# Fitting a minibinder to acyl carrier protein

The binder covers a largely helical surface of bacterial acyl carrier protein, where exposed isoleucine, leucine and valine side chains lie among charged, mostly acidic neighbors.

Target sequence: MNIFERVKKIVADILDIEEQKILSWTYLIRELGAESIDLLELAVSLNAGFQIEIRDDDIFLRKLRRYLEEAKEKGLDQHSYLAGQYPFLSNSRIGEILKELKGGPVLTIEDLVSYISYYQNK

Starting minibinder, 91 residues: SVPEELARLKKEIAELYKETKATAAKGGDATVAEYLYHHNRLENIISRLLKVLETGEASAEVLFAFIKELRPIVANISFIKEKLEEKAGLN

Modelled complex:
């Protein structure tokens, strides 16, 4: 079972929703309504399921706005700055995030998959 | 990490408590007493879980058991807040 299918099953179980409603581009918070206790359970489940250390600030993009402010204050390119902070995200995904900011929380299922894939190979 | 997520959850509940306490001061001691009951249970469970995490011996099964205890308490706290907001919103 690939990483996406395993993450999808975990998310569906935690949120008590049908797996078929979860796509790689589905927003975990904005669309599925994940709350803090759900994210806590998700961190525990992903750590156990994939045997990787879950850094919550990174996998859940919690410092996203902080990094954007830091880049602005330092006169740095935001895209390059975020790519440095989130090495598990593709340049294409970083570009999407920058376009989506005003729409609310941007975290997707694919972002979780990217994090896991990146750190399983470390 | 789990400790960091617990700290965030605890902070969110503390903010909810401040809002609930201010609203309940207008409406009645029974609501404050109900909230304090659930809040004290939540604090107890979080304290026990943090102690377990400090040992480094927490299995996934132990952590899931704690989360299972937390969920109905968090739900009850959210329900009380929602009722108080609904009452205030009708004022």
């Amino acid at each position: 079972m690939n990483i996406f299918e395993r993450v999808k099953k975990i998310v569906a179980d935690i949120l008590d929703i049908e797996e078929q409603k979860i796509l790689s581009w589905t927003y975990l918070i904005r669309e599925l309504g994940a709350e803090s206790i759900d994210l806590l359970e998700l961190a525990v489940s992903l750590n156990a399921g994939f045997q990787i250390e879950i850094r919550d600030d990174d996998i859940f993009l919690r410092k996203l706005r902080r990094y954007l402010e830091e880049a602005k204050e330092k006169g740095l390119d935001q895209h390059s700055y975020l790519a440095g902070q989130y090495p598990f995200l593709s340049n294409s995904r970083i570009g999407e995030i920058l376009k989506e900011l005003k729409g609310g929380p941007v975290l997707t299922i694919e972002d979780l998959v990217s994090y896991i894939s990146y750190y399983q190979n470390k | 990490s789990v400790p960091e997520e617990l700290a965030r959850l605890k902070k969110e509940i503390a903010e909810l408590y401040k809002e609930t306490k201010a609203t309940a001061a207008k409406g009645g001691d029974a609501t404050v007493a109900e909230y304090l009951y659930h809040h004290n249970r939540l604090e107890n469970i979080i304290s026990r879980l943090l102690k377990v995490l400090e040992t480094g011996e927490a299995s996934a099964e132990v952590l899931f058991a704690f989360i299972k205890e937390l969920r109905p308490i968090v739900a009850n706290i959210s329900f009380i807040k929602e009722k108080l907001e609904e009452k205030a919103g009708l004022n």

All structures and binding outcomes here are computed, not measured, and may be mistaken. Each variant is compared with the parent sequence, the best design up to that point. Changes are always in the binder, and target residues are identified as such.

## The amino terminus and helix 3

With proline in place of Ser1, predicted affinity is much lower. Ser1 makes a backbone hydrogen bond to target Asp56, whereas the variant cannot be placed reliably on the target. Proline's ring may restrict the backbone here.

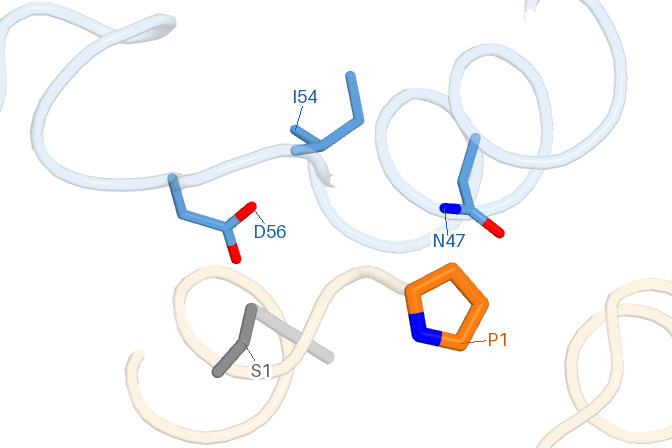
Proline in place of Ser1 near target Asn47, Ile54 and Asp56, with the old side chain gray, the new one orange and target residues blue. Only one of the repeated predictions is pictured each time, with dashes for its possible hydrogen bonds; a bond that most other predictions lack is treated as absent in the text.

Valine in place of Leu63 is computed to be unfavorable. This helix 3 leucine rests against target Val44, and the variant has no dependable binding geometry. Valine is still hydrophobic but may be too short to reach.

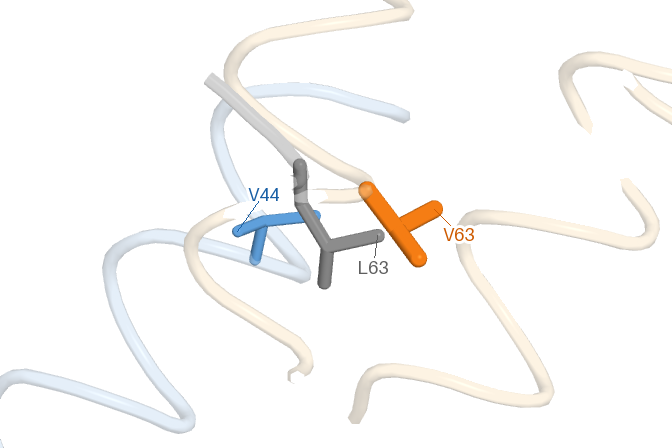
Valine in place of Leu63, with target Val44.

A variant with phenylalanine in place of Glu4 is predicted to bind much more tightly. The glutamate, in helix 1, lies near the similarly charged target Asp57. Phenylalanine instead packs against target Asp57 and Arg62, and backbone hydrogen bonds to target Asp56 now come from binder Phe4 and Glu5 rather than Ser1. Relief of repulsion and added packing probably both help. This variant becomes the parent sequence.

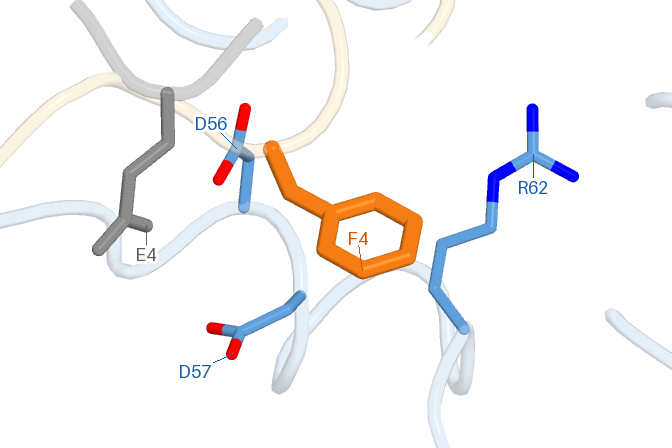
Phenylalanine in place of Glu4, with target Asp56, Asp57 and Arg62.

Phenylalanine in place of Leu70 is computed to be strongly unfavorable. Leucine meets target Ile37, but no convincing complex emerges with the ring, which may be too bulky for this spot.

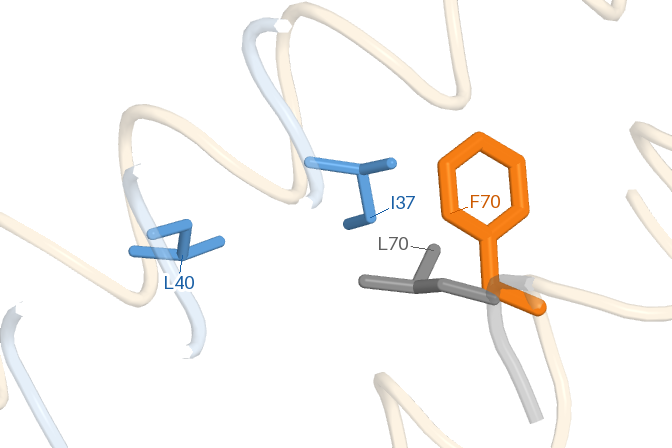
Phenylalanine in place of Leu70, with target Ile37 and Leu40.

With histidine in place of Ser78, predicted affinity is higher. Serine has no lasting contact with the target, while histidine just grazes target Glu35, and binder Ile67 loses its contact with target Val44. The longer polar side chain may suit this acidic edge, though so light a contact explains little. His78 joins Phe4 in the parent sequence.

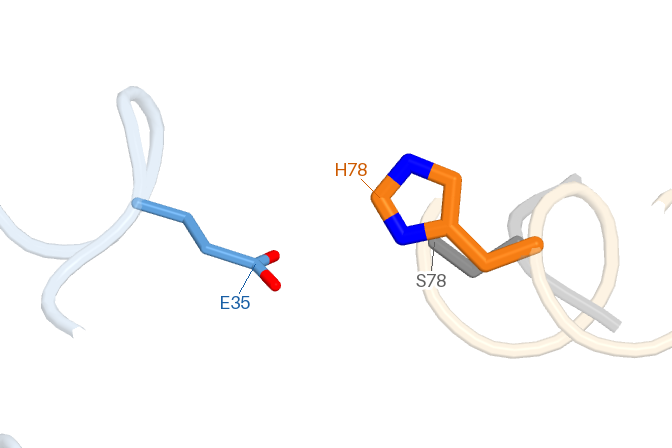
Histidine in place of Ser78, with target Glu35.

## The binder's arginines and their neighbors

The next variant combines methionine in place of Arg8, phenylalanine in place of Leu70 and leucine in place of Arg71, and is predicted to bind much more weakly. In the parent sequence, Arg8 lies against target Arg62 and Leu70 brushes target Ile37. Arg71 covers that isoleucine and forms salt bridges with target Asp38 and Glu41. The variant's placement is uncertain. Leucine cannot make those bridges, but Phe70 is already costly alone, so the loss cannot be assigned to one change.

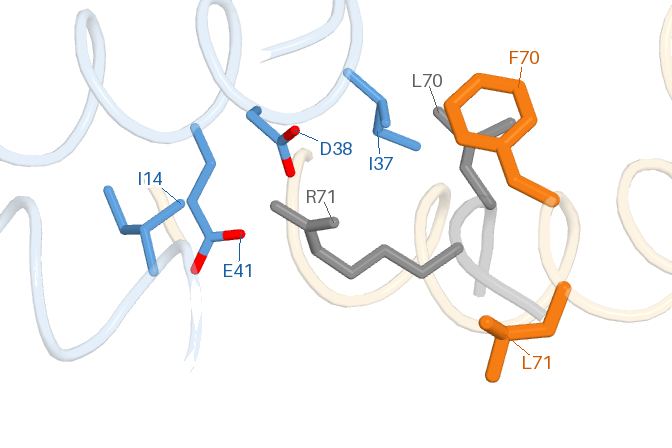
Leucine in place of Arg71 and phenylalanine in place of Leu70, with target Ile14, Ile37, Asp38 and Glu41.

Tyrosine in place of Arg8 leaves predicted affinity about the same. It removes a positive charge beside target Arg62, but only skims that residue and target Ser36. Reduced repulsion may offset reduced packing, and the parent sequence keeps Arg8.

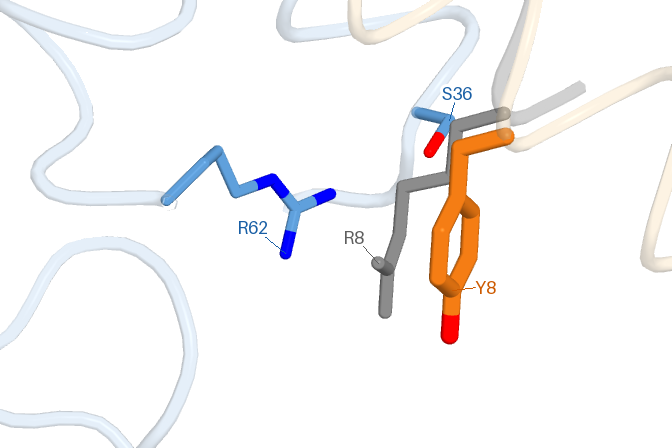
Tyrosine in place of Arg8, with target Ser36 and Arg62.

Aspartate in place of Arg71 is computed to be highly unfavorable. Where arginine pairs with target Asp38 and Glu41, the variant finds no reliable fit. A short acid would probably repel both and give up the packing against target Ile37.

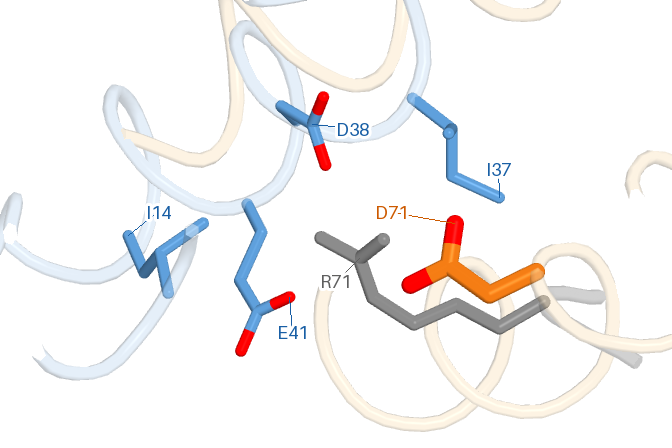
Aspartate in place of Arg71, with target Ile14, Ile37, Asp38 and Glu41.

With asparagine in place of Phe64, the binder is predicted to bind far more weakly. The ring spreads over target Glu41, Val44 and Ser45, while asparagine hardly reaches the first two. A small polar side chain seems to cover too little surface.

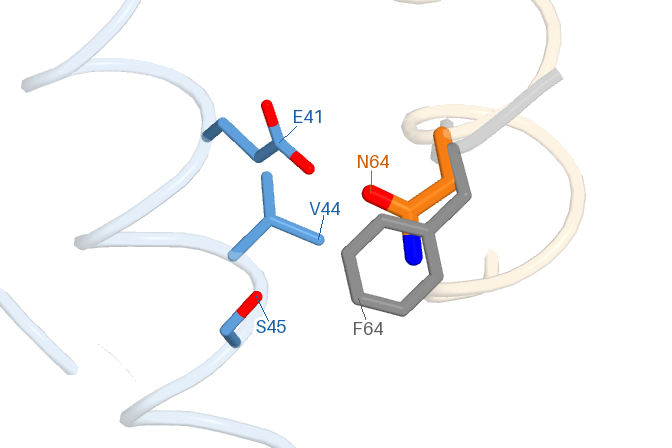
Asparagine in place of Phe64, with target Glu41, Val44 and Ser45.

Together, valine in place of Leu9, leucine in place of Ile67 and glutamine in place of Arg71 make predicted affinity much lower. Leu9 only grazes target Ser36 and Ile37, whereas Ile67 sits against target Leu40 and Glu41. No trustworthy arrangement is found for the variant. Losing the Arg71 salt bridges is a plausible cause, although the other changes may contribute.

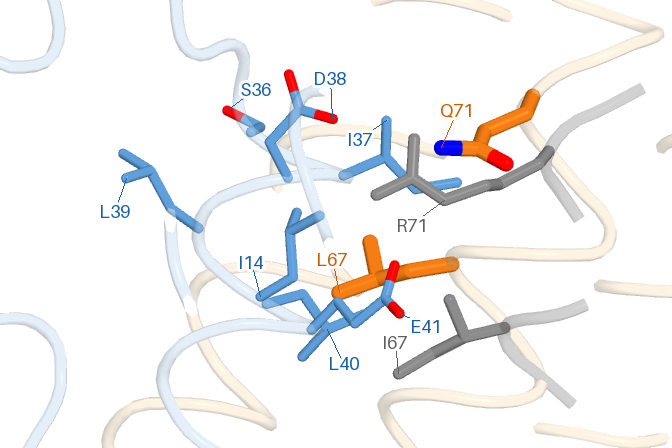
Glutamine in place of Arg71 and leucine in place of Ile67, with target residues including Ile37, Asp38, Leu40 and Glu41.

## Across the binder's three helices

Glutamate in place of Pro3, leucine in place of Tyr17 and lysine in place of His38 are jointly computed to be strongly favorable. Pro3 touches target Leu40, but Glu3 has no persistent contact, and neither do positions 17 and 38, before or after. The binder shifts on the target. Phe4 leaves target Asp56, Asp57 and Arg62, while in helix 2, Glu43 gains a hydrogen bond to target Ser36 and Ile46 settles against target Ser36 and Ile37. The benefit appears indirect, and no single change can be credited. All three enter the parent sequence.

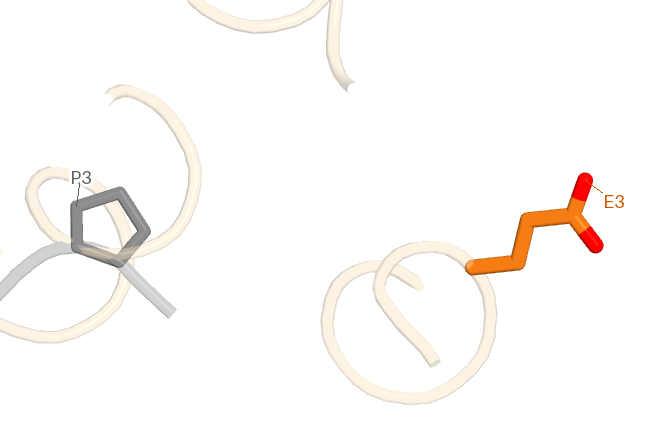
Glutamate in place of Pro3, with no target residue near enough to draw.

With serine in place of Leu49, phenylalanine in place of Leu63 and tyrosine in place of Arg71, predicted affinity is far lower. The leucines contact target Leu40 and Val44, respectively, and the arginine still bridges to target Asp38 and Glu41. The variant has no well-defined position, perhaps because hydrophobic fit and charge pairing are disturbed together.

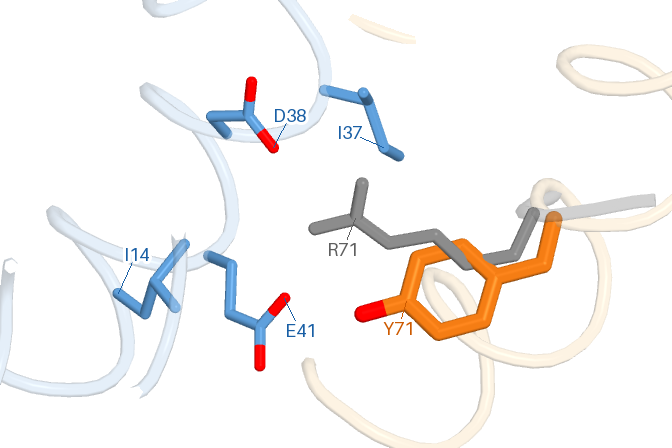
Tyrosine in place of Arg71, with target Ile14, Ile37, Asp38 and Glu41.

Arginine in place of Phe64 is computed to be roughly neutral. Packing against target Val44 and Ser45 gives way to a hydrogen bond with that serine, while binder Leu53 and Leu70 lose contact with target Ile54 and Ile37, respectively. Unlike asparagine, arginine may be long enough to compensate through a polar contact. Phe64 stays.

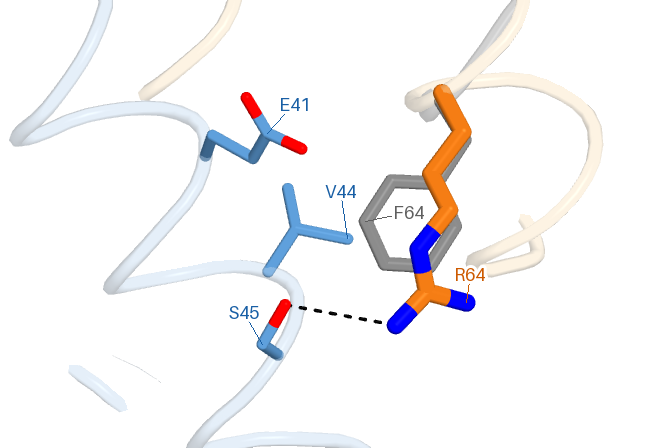
Arginine in place of Phe64, with target Glu41, Val44 and Ser45.

A variant carrying phenylalanine in place of Leu49, serine in place of Leu70 and asparagine in place of Arg71 is predicted to bind much more weakly. Leu49 normally meets target Leu40, and the other two cover target Ile37. How the variant would sit is unclear, but its short polar residues probably expose that isoleucine as well as forfeiting the salt bridges.

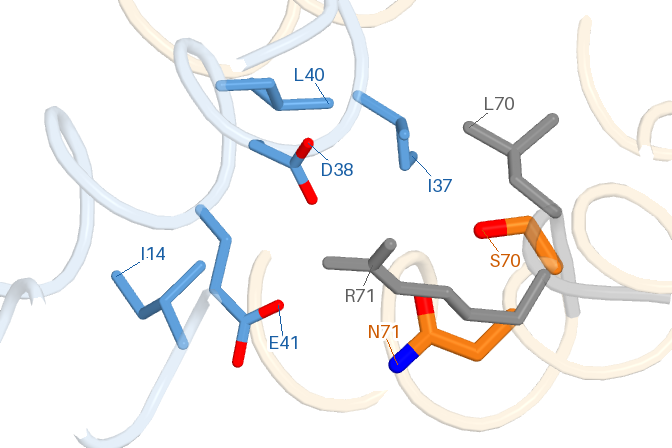
Asparagine in place of Arg71 and serine in place of Leu70, with target residues including Ile37, Asp38 and Glu41.

## Along the target from Ser36 to Ala48

With asparagine in place of Glu43, predicted affinity is essentially unchanged. The hydrogen bond to target Ser36 fades to a glancing contact, suggesting that this bond contributes little. The parent sequence retains glutamate.

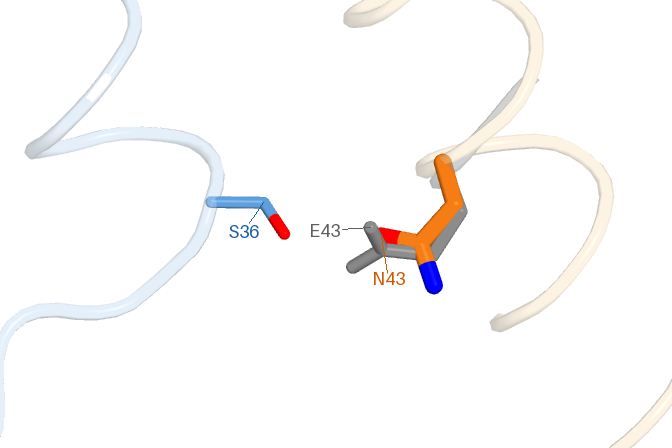
Asparagine in place of Glu43, with target Ser36.

Tryptophan in place of Leu63 lowers predicted affinity. It keeps the contact with target Val44 and also reaches target Leu40. Binder Ser47 gains a hydrogen bond to target Arg62, as does binder Glu54 to the backbone of target Asp56. However, binder Ile46 parts from target Leu40, and binder Leu53 from target Asn47 and Ile54. The large ring may gain its contact at the expense of helix 2 packing.

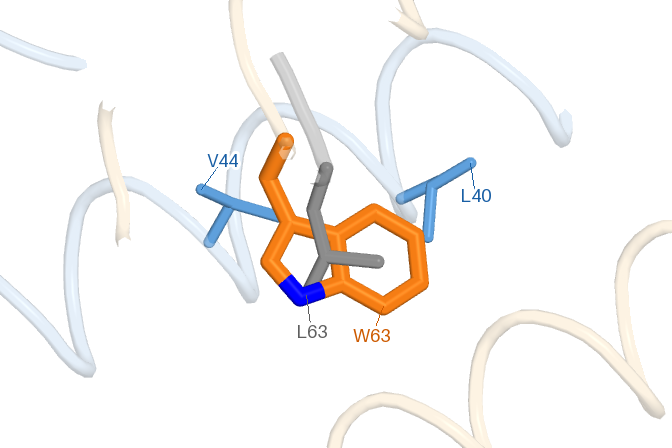
Tryptophan in place of Leu63, with target Leu40 and Val44.

Tryptophan in place of Leu70 is computed to be very unfavorable. It touches target Leu40 in addition to leucine's partner, target Ile37, so the contacts alone do not explain the loss. As with phenylalanine, an aromatic ring may fit poorly here.

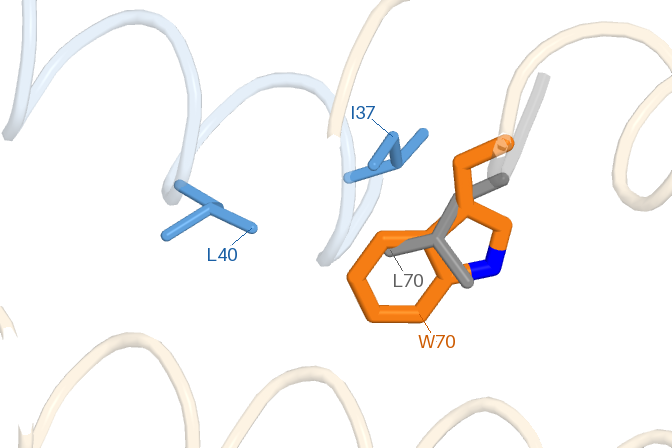
Tryptophan in place of Leu70, with target Ile37 and Leu40.

With methionine in place of Ala60, the binder is predicted to bind about as tightly as before. Alanine skims target Val44 and Ala48, whereas methionine lies against target Asn47 and Ala48. Binder Glu54 trades its salt bridge with target Arg55 for a hydrogen bond to the backbone of target Asp56, and binder Leu53 leaves target Ile54. Gains and losses may cancel, and Ala60 is kept.

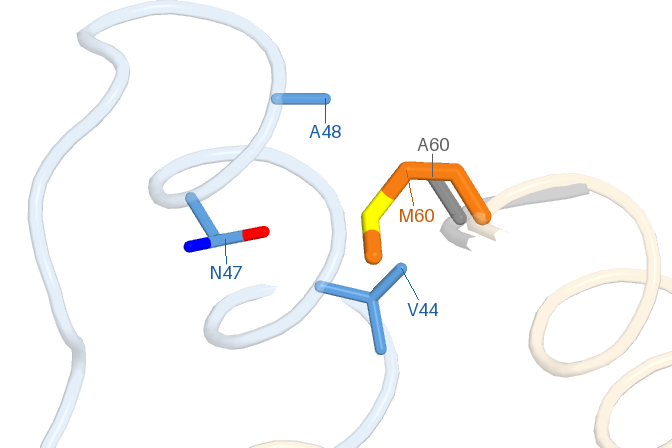
Methionine in place of Ala60, with target Val44, Asn47 and Ala48.

## The whole interface

The best design carries Glu3, Phe4, Leu17, Lys38 and His78, and its predicted affinity is much higher than that of the starting design. Its interface is modelled with confidence.

Final sequence: SVEFELARLKKEIAELLKETKATAAKGGDATVAEYLYKHNRLENIISRLLKVLETGEASAEVLFAFIKELRPIVANIHFIKEKLEEKAGLN

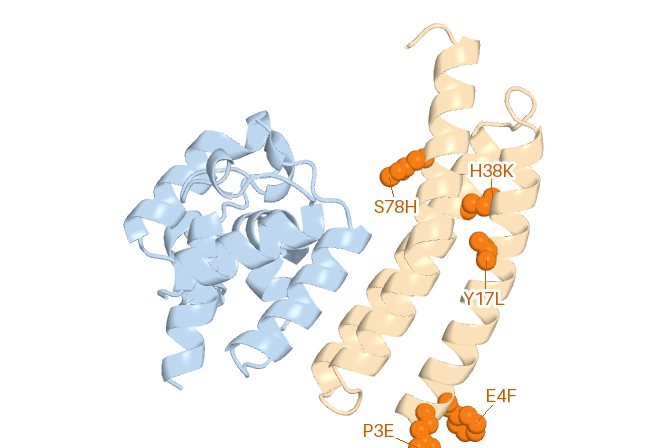
The final complex, with the target pale blue, the binder pale orange and side chains that differ from the start as orange spheres.

The predictions favor an aliphatic center built from binder helices 2 and 3. Ile46, Leu49, Leu50, Leu53, Leu63, Ile67, Leu70 and Val74 together cover target Ile37, Leu40 and Val44. Leucine is preferred to valine or tryptophan at binder position 63, and to either aromatic residue tried at 70. Position 64 appears to need reach, accepting phenylalanine or arginine but not asparagine.

Around this center, the predictions favor complementary charges, most clearly binder Arg71 beside target Asp38 and Glu41: every variant that replaces it has much lower predicted affinity. Binder Lys51 pairs with target Asp56 and Asp57, and binder Glu54 with target Arg55, though no variant tests either position. Binder His78 supplies a hydrogen bond to target Glu35. The computed outcomes argue against placing acids beside target Asp38 and Glu41, starting the binder with proline, or enlarging the central leucines simply to touch more surface.